Point mutations in a nanobody against a DUF2524 domain-containing protein

The target is a DUF2524 domain-containing protein from Bacillales, possibly a single domain of it: MEDCLEQCESVLSIAKEQYKEASQQEHYNNSEFVQSQLLLESAYNDLEKLNHYANEEQKEQLQRMKIQLHQMRHDMISLRH

The starting nanobody, numbered sequentially along its chain, is: QVQLQESGGGLVQAGGSLRLSCAASGGTSRIFNMAWFRQAPGKAREFAAGIILRIDRTDYEDSVKGRFTISRDNAKNTMYLQMNSLKPEDTAVYYCAATRKVLLKLRRLLESADYWGKGTQVTVSS

In silico complex, binder last:
């Protein structure tokens, strides 16, 4: 549980950095940007698997992280180049 | 603790092939990145090839690109390095490295790896 959440936070941090760099350029094409999008999807799937074994407090913790991952992925998709 | 064990090294003639194995054991869940580094006599350890396991993305040093290929067997927790068209300059001790840290730049495992194997010798003769 906690190890997975730590990796999710790291993925979010990396994705936020890639979003910031891309948003400062009109035509941005970066393999690291694409890789961070794939990592967000992988992290979301990991949290969905954990949800099956979580108690109610843990489910709220997982849901908060899932919302952040989903929001970040959506923002990155919306930043088209 | 995660333990990495390399195997498959040896002596081979130039133009030959070898396949290295890096078997991971212990608490191997959540290993995020793995890579092969190599160290020739009297030289610094340098990146050869690596993989981001979650997204199956590989990266290779220019000198080995097209000749070396990473693959893996998730059931055995083992990463492989297929080395083709070997040259004398590929002679080195090859080390497996791994980290639980999330990294996009696999060369950064040199300073960020949590785990290292003991290495396996590869010798390429003329």

All structures and binding effects here are computed and would need confirming by experiment.

The first mutant changes L to T at position 103, in the nanobody's CDR3, where the leucine has no steady contact with the target. In its presence, predicted binding appears about the same as for the starting design, which remains the baseline. The threonine only grazes the target's I14, while the nanobody's R54 and L104 gain contacts with target S42 and L39, respectively. Position 103 seems to contribute little with either side chain.

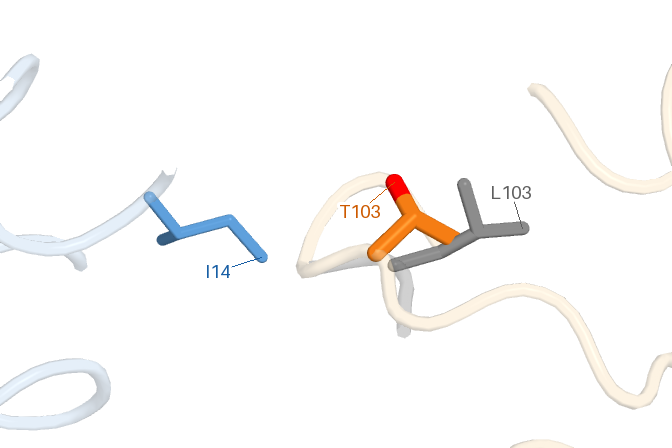
L to T at position 103 beside target I14, with the old side chain in gray, the new one in orange and target residues in blue. Dashes in these pictures mark polar contacts in a single prediction; the description keeps to bonds found in a majority of the models.

The next mutant changes I to V at position 55, in CDR2. The isoleucine rests against the target's Q35, L38 and L39. This mutation is a large predicted regression from the baseline. The mutant cannot be placed reliably on the target, so its contacts are unknown. Valine is one carbon smaller, and may be too short to cover the two target leucines.

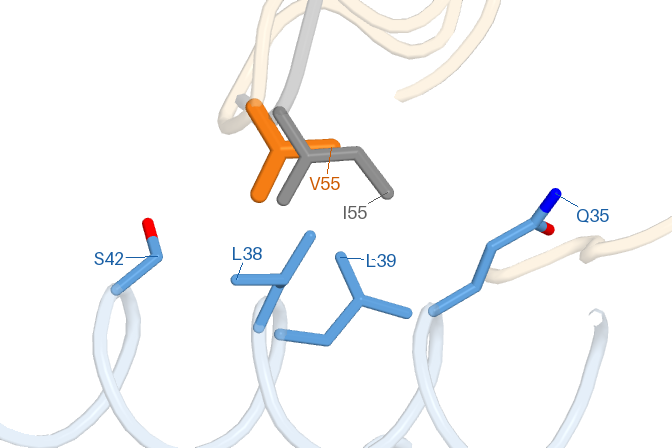
I to V at position 55, with target Q35, L38, L39 and S42.

Another mutant changes I to L at position 55, putting an isomer against the same target patch. Once this mutation is made, the nanobody is expected to grip more loosely than the baseline. The leucine keeps target Q35 and L39 but loses L38, and new contacts elsewhere, including a salt bridge from nanobody R100 to target E6, do not compensate. Shape seems to matter here as well as size.

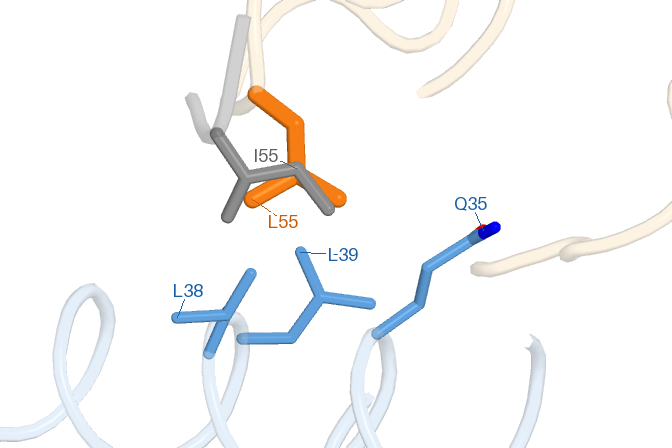
I to L at position 55, with target Q35, L38 and L39.

In CDR3, K to T at position 105 replaces a lysine that lies against the target's E32 and forms a salt bridge with it. Bearing this substitution, the nanobody is predicted to bind less strongly. The threonine makes only glancing contact with E32. Short and uncharged, it probably suffers from being unable to pair with the carboxylate.

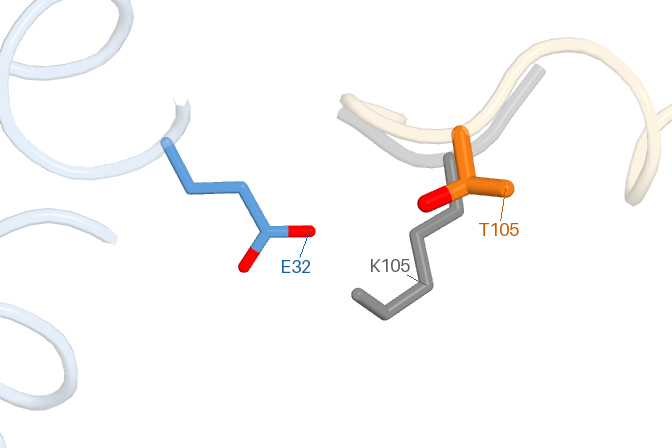
K to T at position 105, with target E32.

In CDR1, R to S at position 30 removes an arginine that contacts the target's D3 and C4 and hydrogen bonds to Q7, both directly and through the backbone. The mutation leaves the predicted hold about as it was, and is not kept. Only the backbone hydrogen bond to Q7 survives. The other contacts apparently add little, perhaps because a flexible side chain near the end of the target chain stays exposed to water.

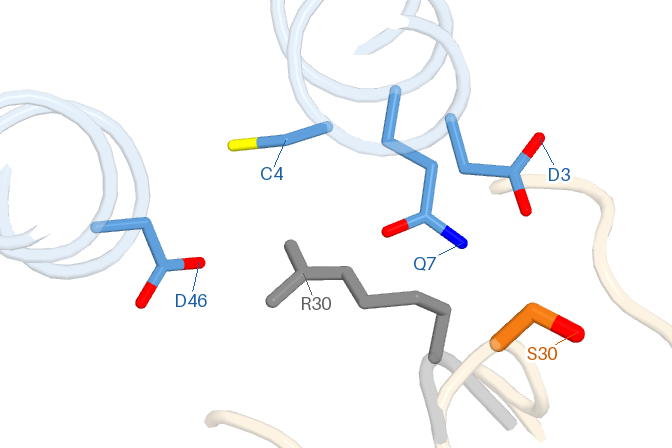
R to S at position 30, with target D3, C4, Q7 and D46.

The next mutant changes V to L at position 102, in CDR3, where the valine sits against the target's Q7, S10, V11 and I14. In the presence of the leucine, predicted binding appears enhanced, and this mutant becomes the baseline. The side chain keeps V11 and I14 and trades the polar Q7 and S10 for L39. Its extra length probably lets it bury a more uniformly hydrophobic surface. Nanobody R54 also gains a hydrogen bond to target Q7 and a contact with L39, and nanobody R30 a salt bridge to target E6.

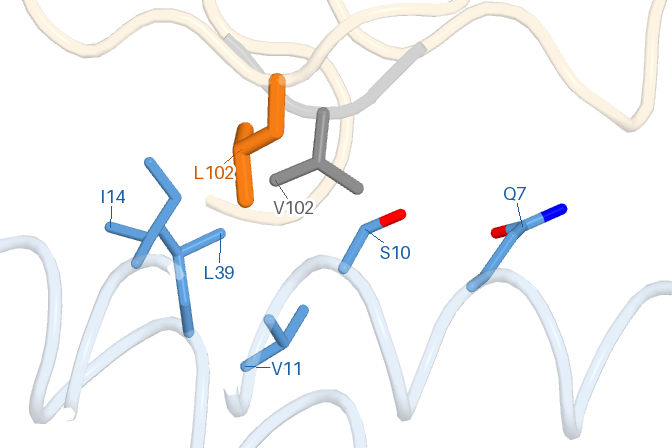
V to L at position 102, with target Q7, S10, V11, I14 and L39.

In CDR2, I to M at position 52 alters a residue that only brushes the target's Q35 and L39. Against the new baseline, this is a large predicted regression. The methionine brushes the same residues, while nanobody R30 loses its close fit against target D3, and nanobody R57 against target Q35. The contacts at position 52 do not explain so large an effect. One possibility is that the branched isoleucine supports the shape of the loop.

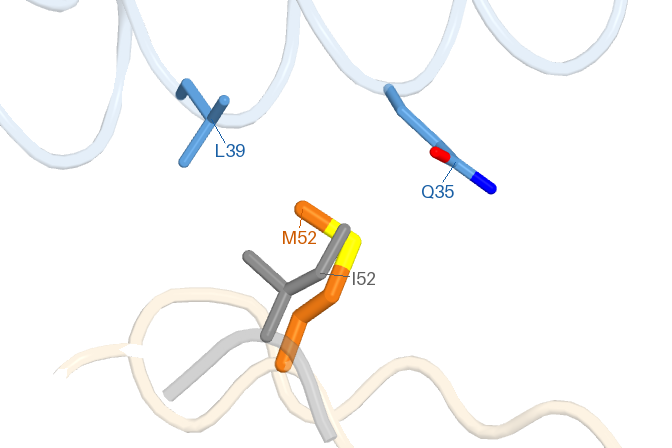
I to M at position 52, with target Q35 and L39.

Nearby, R to L at position 54 replaces an arginine that hydrogen bonds to the target's Q7 and S42, lies along L39 and S42, and forms a salt bridge with D46. Once this mutation is made, the nanobody is expected to grip far more loosely. The leucine keeps the L39 contact and a backbone hydrogen bond to S42, but the links to Q7 and D46 disappear, as does the contact of nanobody R57 with target Q35. A purely hydrophobic side chain seems a poor match for this largely polar site.

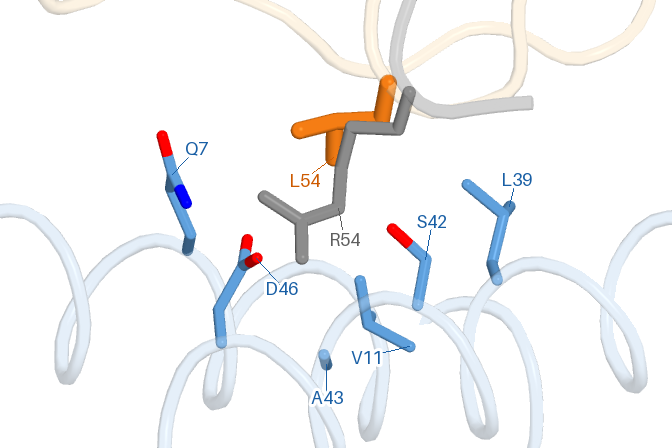
R to L at position 54, with target Q7, V11, L39, S42, A43 and D46.

R to T at position 54 offers a small polar side chain to the arginine's partners, target Q7, L39, S42 and D46. Bearing this substitution, the nanobody is predicted to bind much less strongly. The threonine merely skims Q7, L39 and S42. Nanobody L102 loses target V11, although nanobody R57 and L104 pick up target L38 and Q35, respectively. Polarity without reach is apparently not enough.

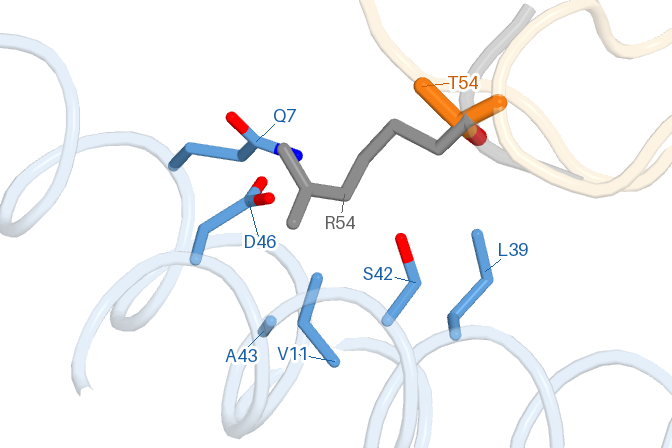
R to T at position 54, with target Q7, V11, L39, S42, A43 and D46.

In CDR1, S to K at position 29 changes a residue whose link to the target is a backbone hydrogen bond to Q7. The mutation leaves the modelled hold essentially as it was, and is not carried forward. The lysine keeps that bond and adds no salt bridge, which suggests that the side chain matters little here.

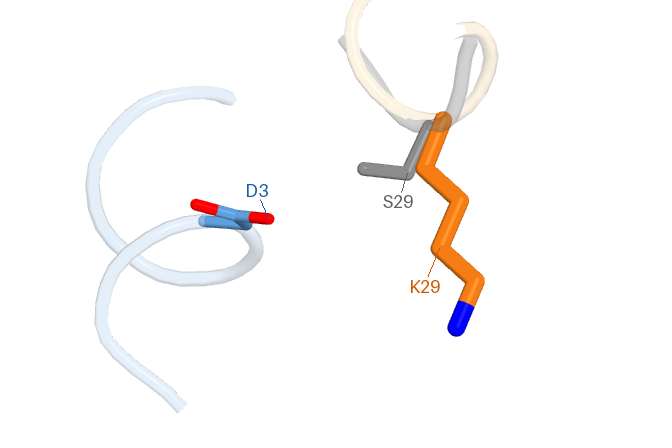
S to K at position 29, with target D3.

R to S at position 30 is now made on the baseline carrying L102, where the arginine lies against the target's D3 and forms salt bridges with D3 and E6. In the presence of the serine, predicted binding appears largely unaffected, and the baseline stands. The serine has only a faint contact with target Q7. As before, the arginine seems dispensable, even when it pairs with acidic residues.

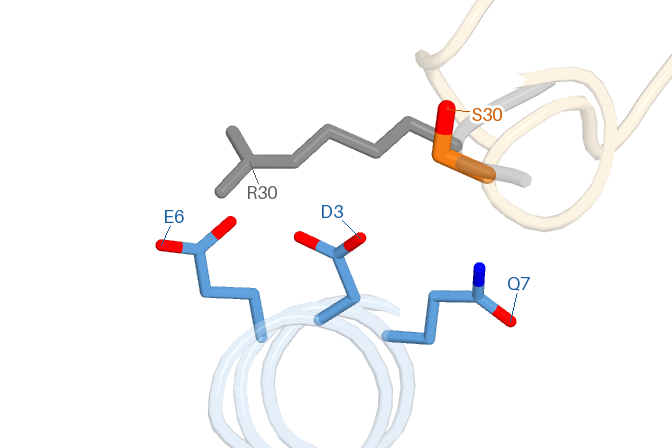
R to S at position 30, with target D3, E6 and Q7.

K to Y at position 105 puts an aromatic ring in place of the lysine paired with the target's E32. The result is a predicted regression from the baseline. The tyrosine hardly engages E32. Since a small and a large neutral residue both fall short, the lysine's positive charge is probably what this position needs.

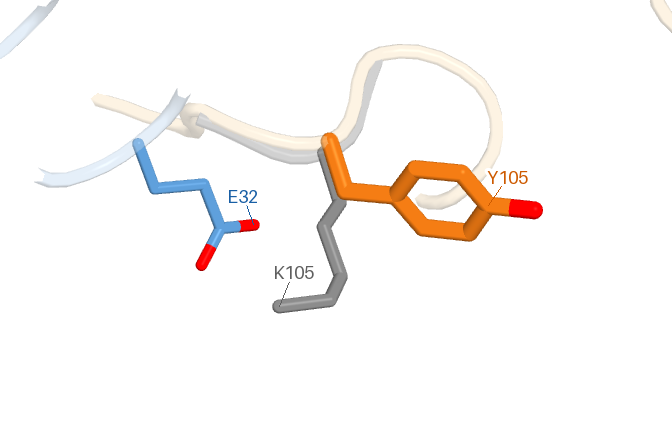
K to Y at position 105, with target E32.

In CDR1, F to A at position 32 removes a ring that lies against the target's Q7 and S10. Once this mutation is made, the nanobody is expected to grip more tightly, and the mutant becomes the baseline, with L102 retained. The alanine has no lasting target contact, and nanobody R30 loses its salt bridge to target E6, so the contacts do not account for the gain. The ring may have been crowding polar groups or hindering neighboring loops from settling.

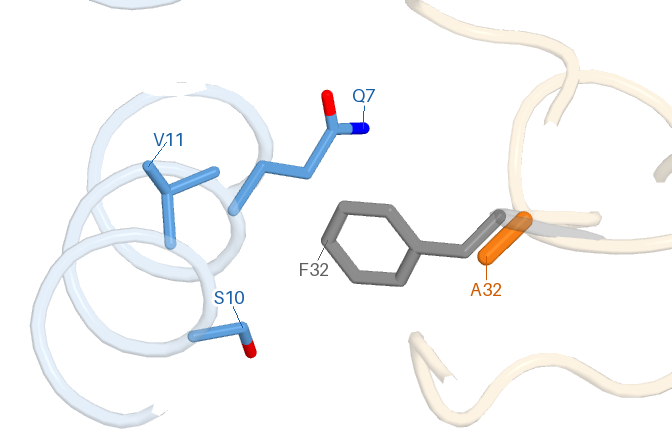
F to A at position 32, with target Q7, S10 and V11.

The next mutant changes R to Y at position 54. In this baseline the arginine hydrogen bonds to the target's Q7 and S42, rests against L39, S42 and A43, and keeps its salt bridge with D46. Bearing the tyrosine, the nanobody is predicted to bind less strongly. The new side chain spans all these residues and hydrogen bonds to D46 and to the backbone of S42 and A43, but the salt bridge is gone and nanobody L102 loses target V11. Reaching D46 may explain why the drop is milder than with leucine or threonine, though a neutral hydroxyl seems an incomplete substitute for the charge.

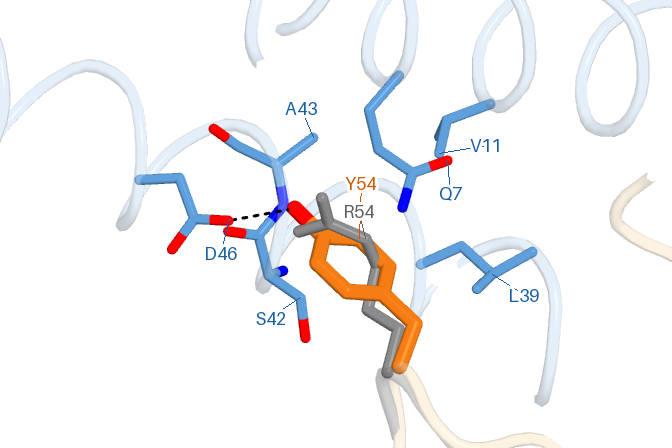
R to Y at position 54, with target Q7, V11, L39, S42, A43 and D46.

L to P at position 102 replaces the leucine seated against the target's V11, I14 and L39. The mutation leaves the predicted hold looser than the baseline's. The proline contacts Q7, S10 and V11, giving up I14 and L39, and nanobody K105 loses its close fit against target E32. New polar links, including salt bridges from nanobody R100 to target D3 and E6, do not make up the difference. Like valine, proline seems too short to reach L39, and its rigid ring may also reshape CDR3.

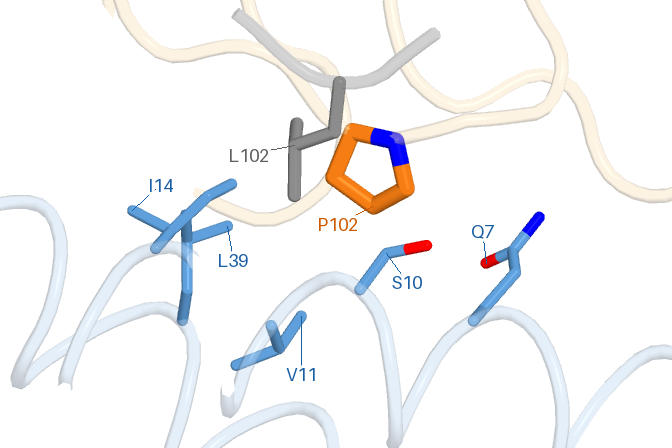
L to P at position 102, with target Q7, S10, V11, I14 and L39.

I to L at position 55 is now made on the baseline carrying A32 and L102, where the isoleucine still meets the target's Q35, L38 and L39. In the presence of the leucine, predicted binding appears diminished. This time all those contacts persist, while nanobody S29 gains a hydrogen bond to target D3 and nanobody R100 a salt bridge to target E6. Losing L38 therefore cannot be the whole reason leucine fares worse. A finer difference in fit is plausible.

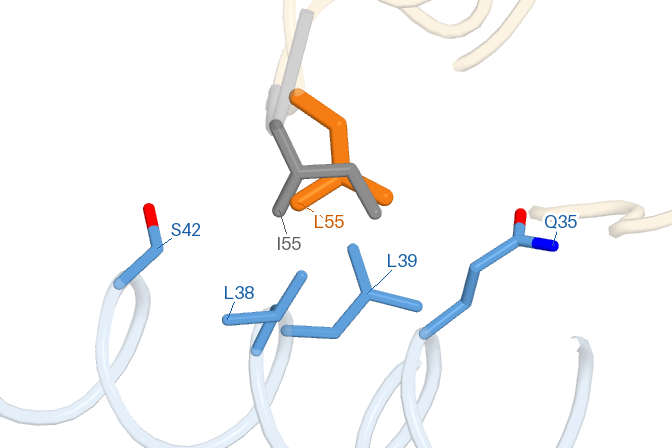
I to L at position 55, with target Q35, L38, L39 and S42.

R to H at position 54 replaces the arginine that stretches from the target's Q7, past L39, S42 and A43, to D46. This is a large predicted regression from the baseline. The histidine contacts only Q7, and nanobody L102 again loses target V11. Shorter than arginine and mostly neutral, histidine probably cannot supply either the reach or the charge that suits D46.

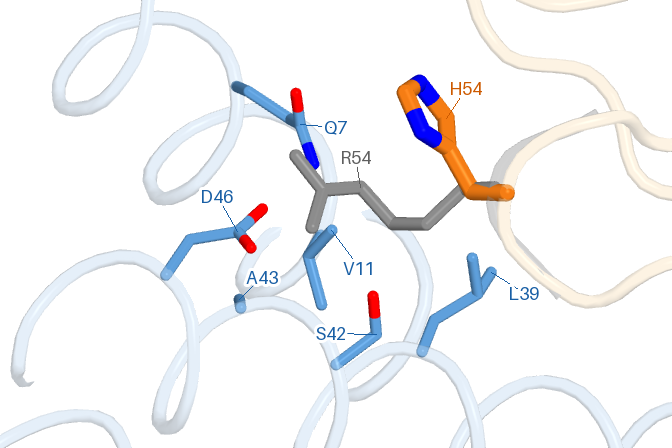
R to H at position 54, with target Q7, V11, L39, S42, A43 and D46.

The best design overall carries V to L at position 102 and F to A at position 32. It is predicted to bind far better than the starting nanobody, with moderate confidence in the modelled interface. Its sequence is: QVQLQESGGGLVQAGGSLRLSCAASGGTSRIANMAWFRQAPGKAREFAAGIILRIDRTDYEDSVKGRFTISRDNAKNTMYLQMNSLKPEDTAVYYCAATRKLLLKLRRLLESADYWGKGTQVTVSS

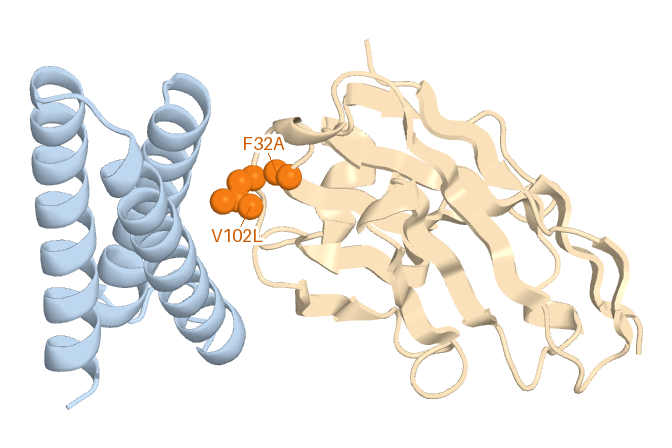
The final complex, with the target in pale blue, the nanobody in pale orange and the side chains that differ from the start as orange spheres.

The predictions favor a binder that covers the hydrophobic helical surface of target V11, I14, L38 and L39 and pairs positive charges with target D46 and E32. In CDR2, they favor arginine at position 54, long enough to link target Q7, S42 and D46, and isoleucine at 55 against target Q35, L38 and L39. In CDR3, they favor leucine at 102, reaching target V11, I14 and L39, and lysine at 105 for target E32. Nanobody L104, against target I14, Q18 and E32, and nanobody R57, against target L38, complete the interface, though neither is tested by mutation.

Alanine is favored over phenylalanine at position 32 and isoleucine over methionine at 52, while positions 29, 30 and 103 tolerate the substitutions tried. The predictions argue against short or neutral side chains at 54, neutral ones at 105, proline at 102, and even the conservative valine or leucine at 55. They also give little reason to pursue salt bridges to target D3 and E6, which come and go without tracking predicted binding.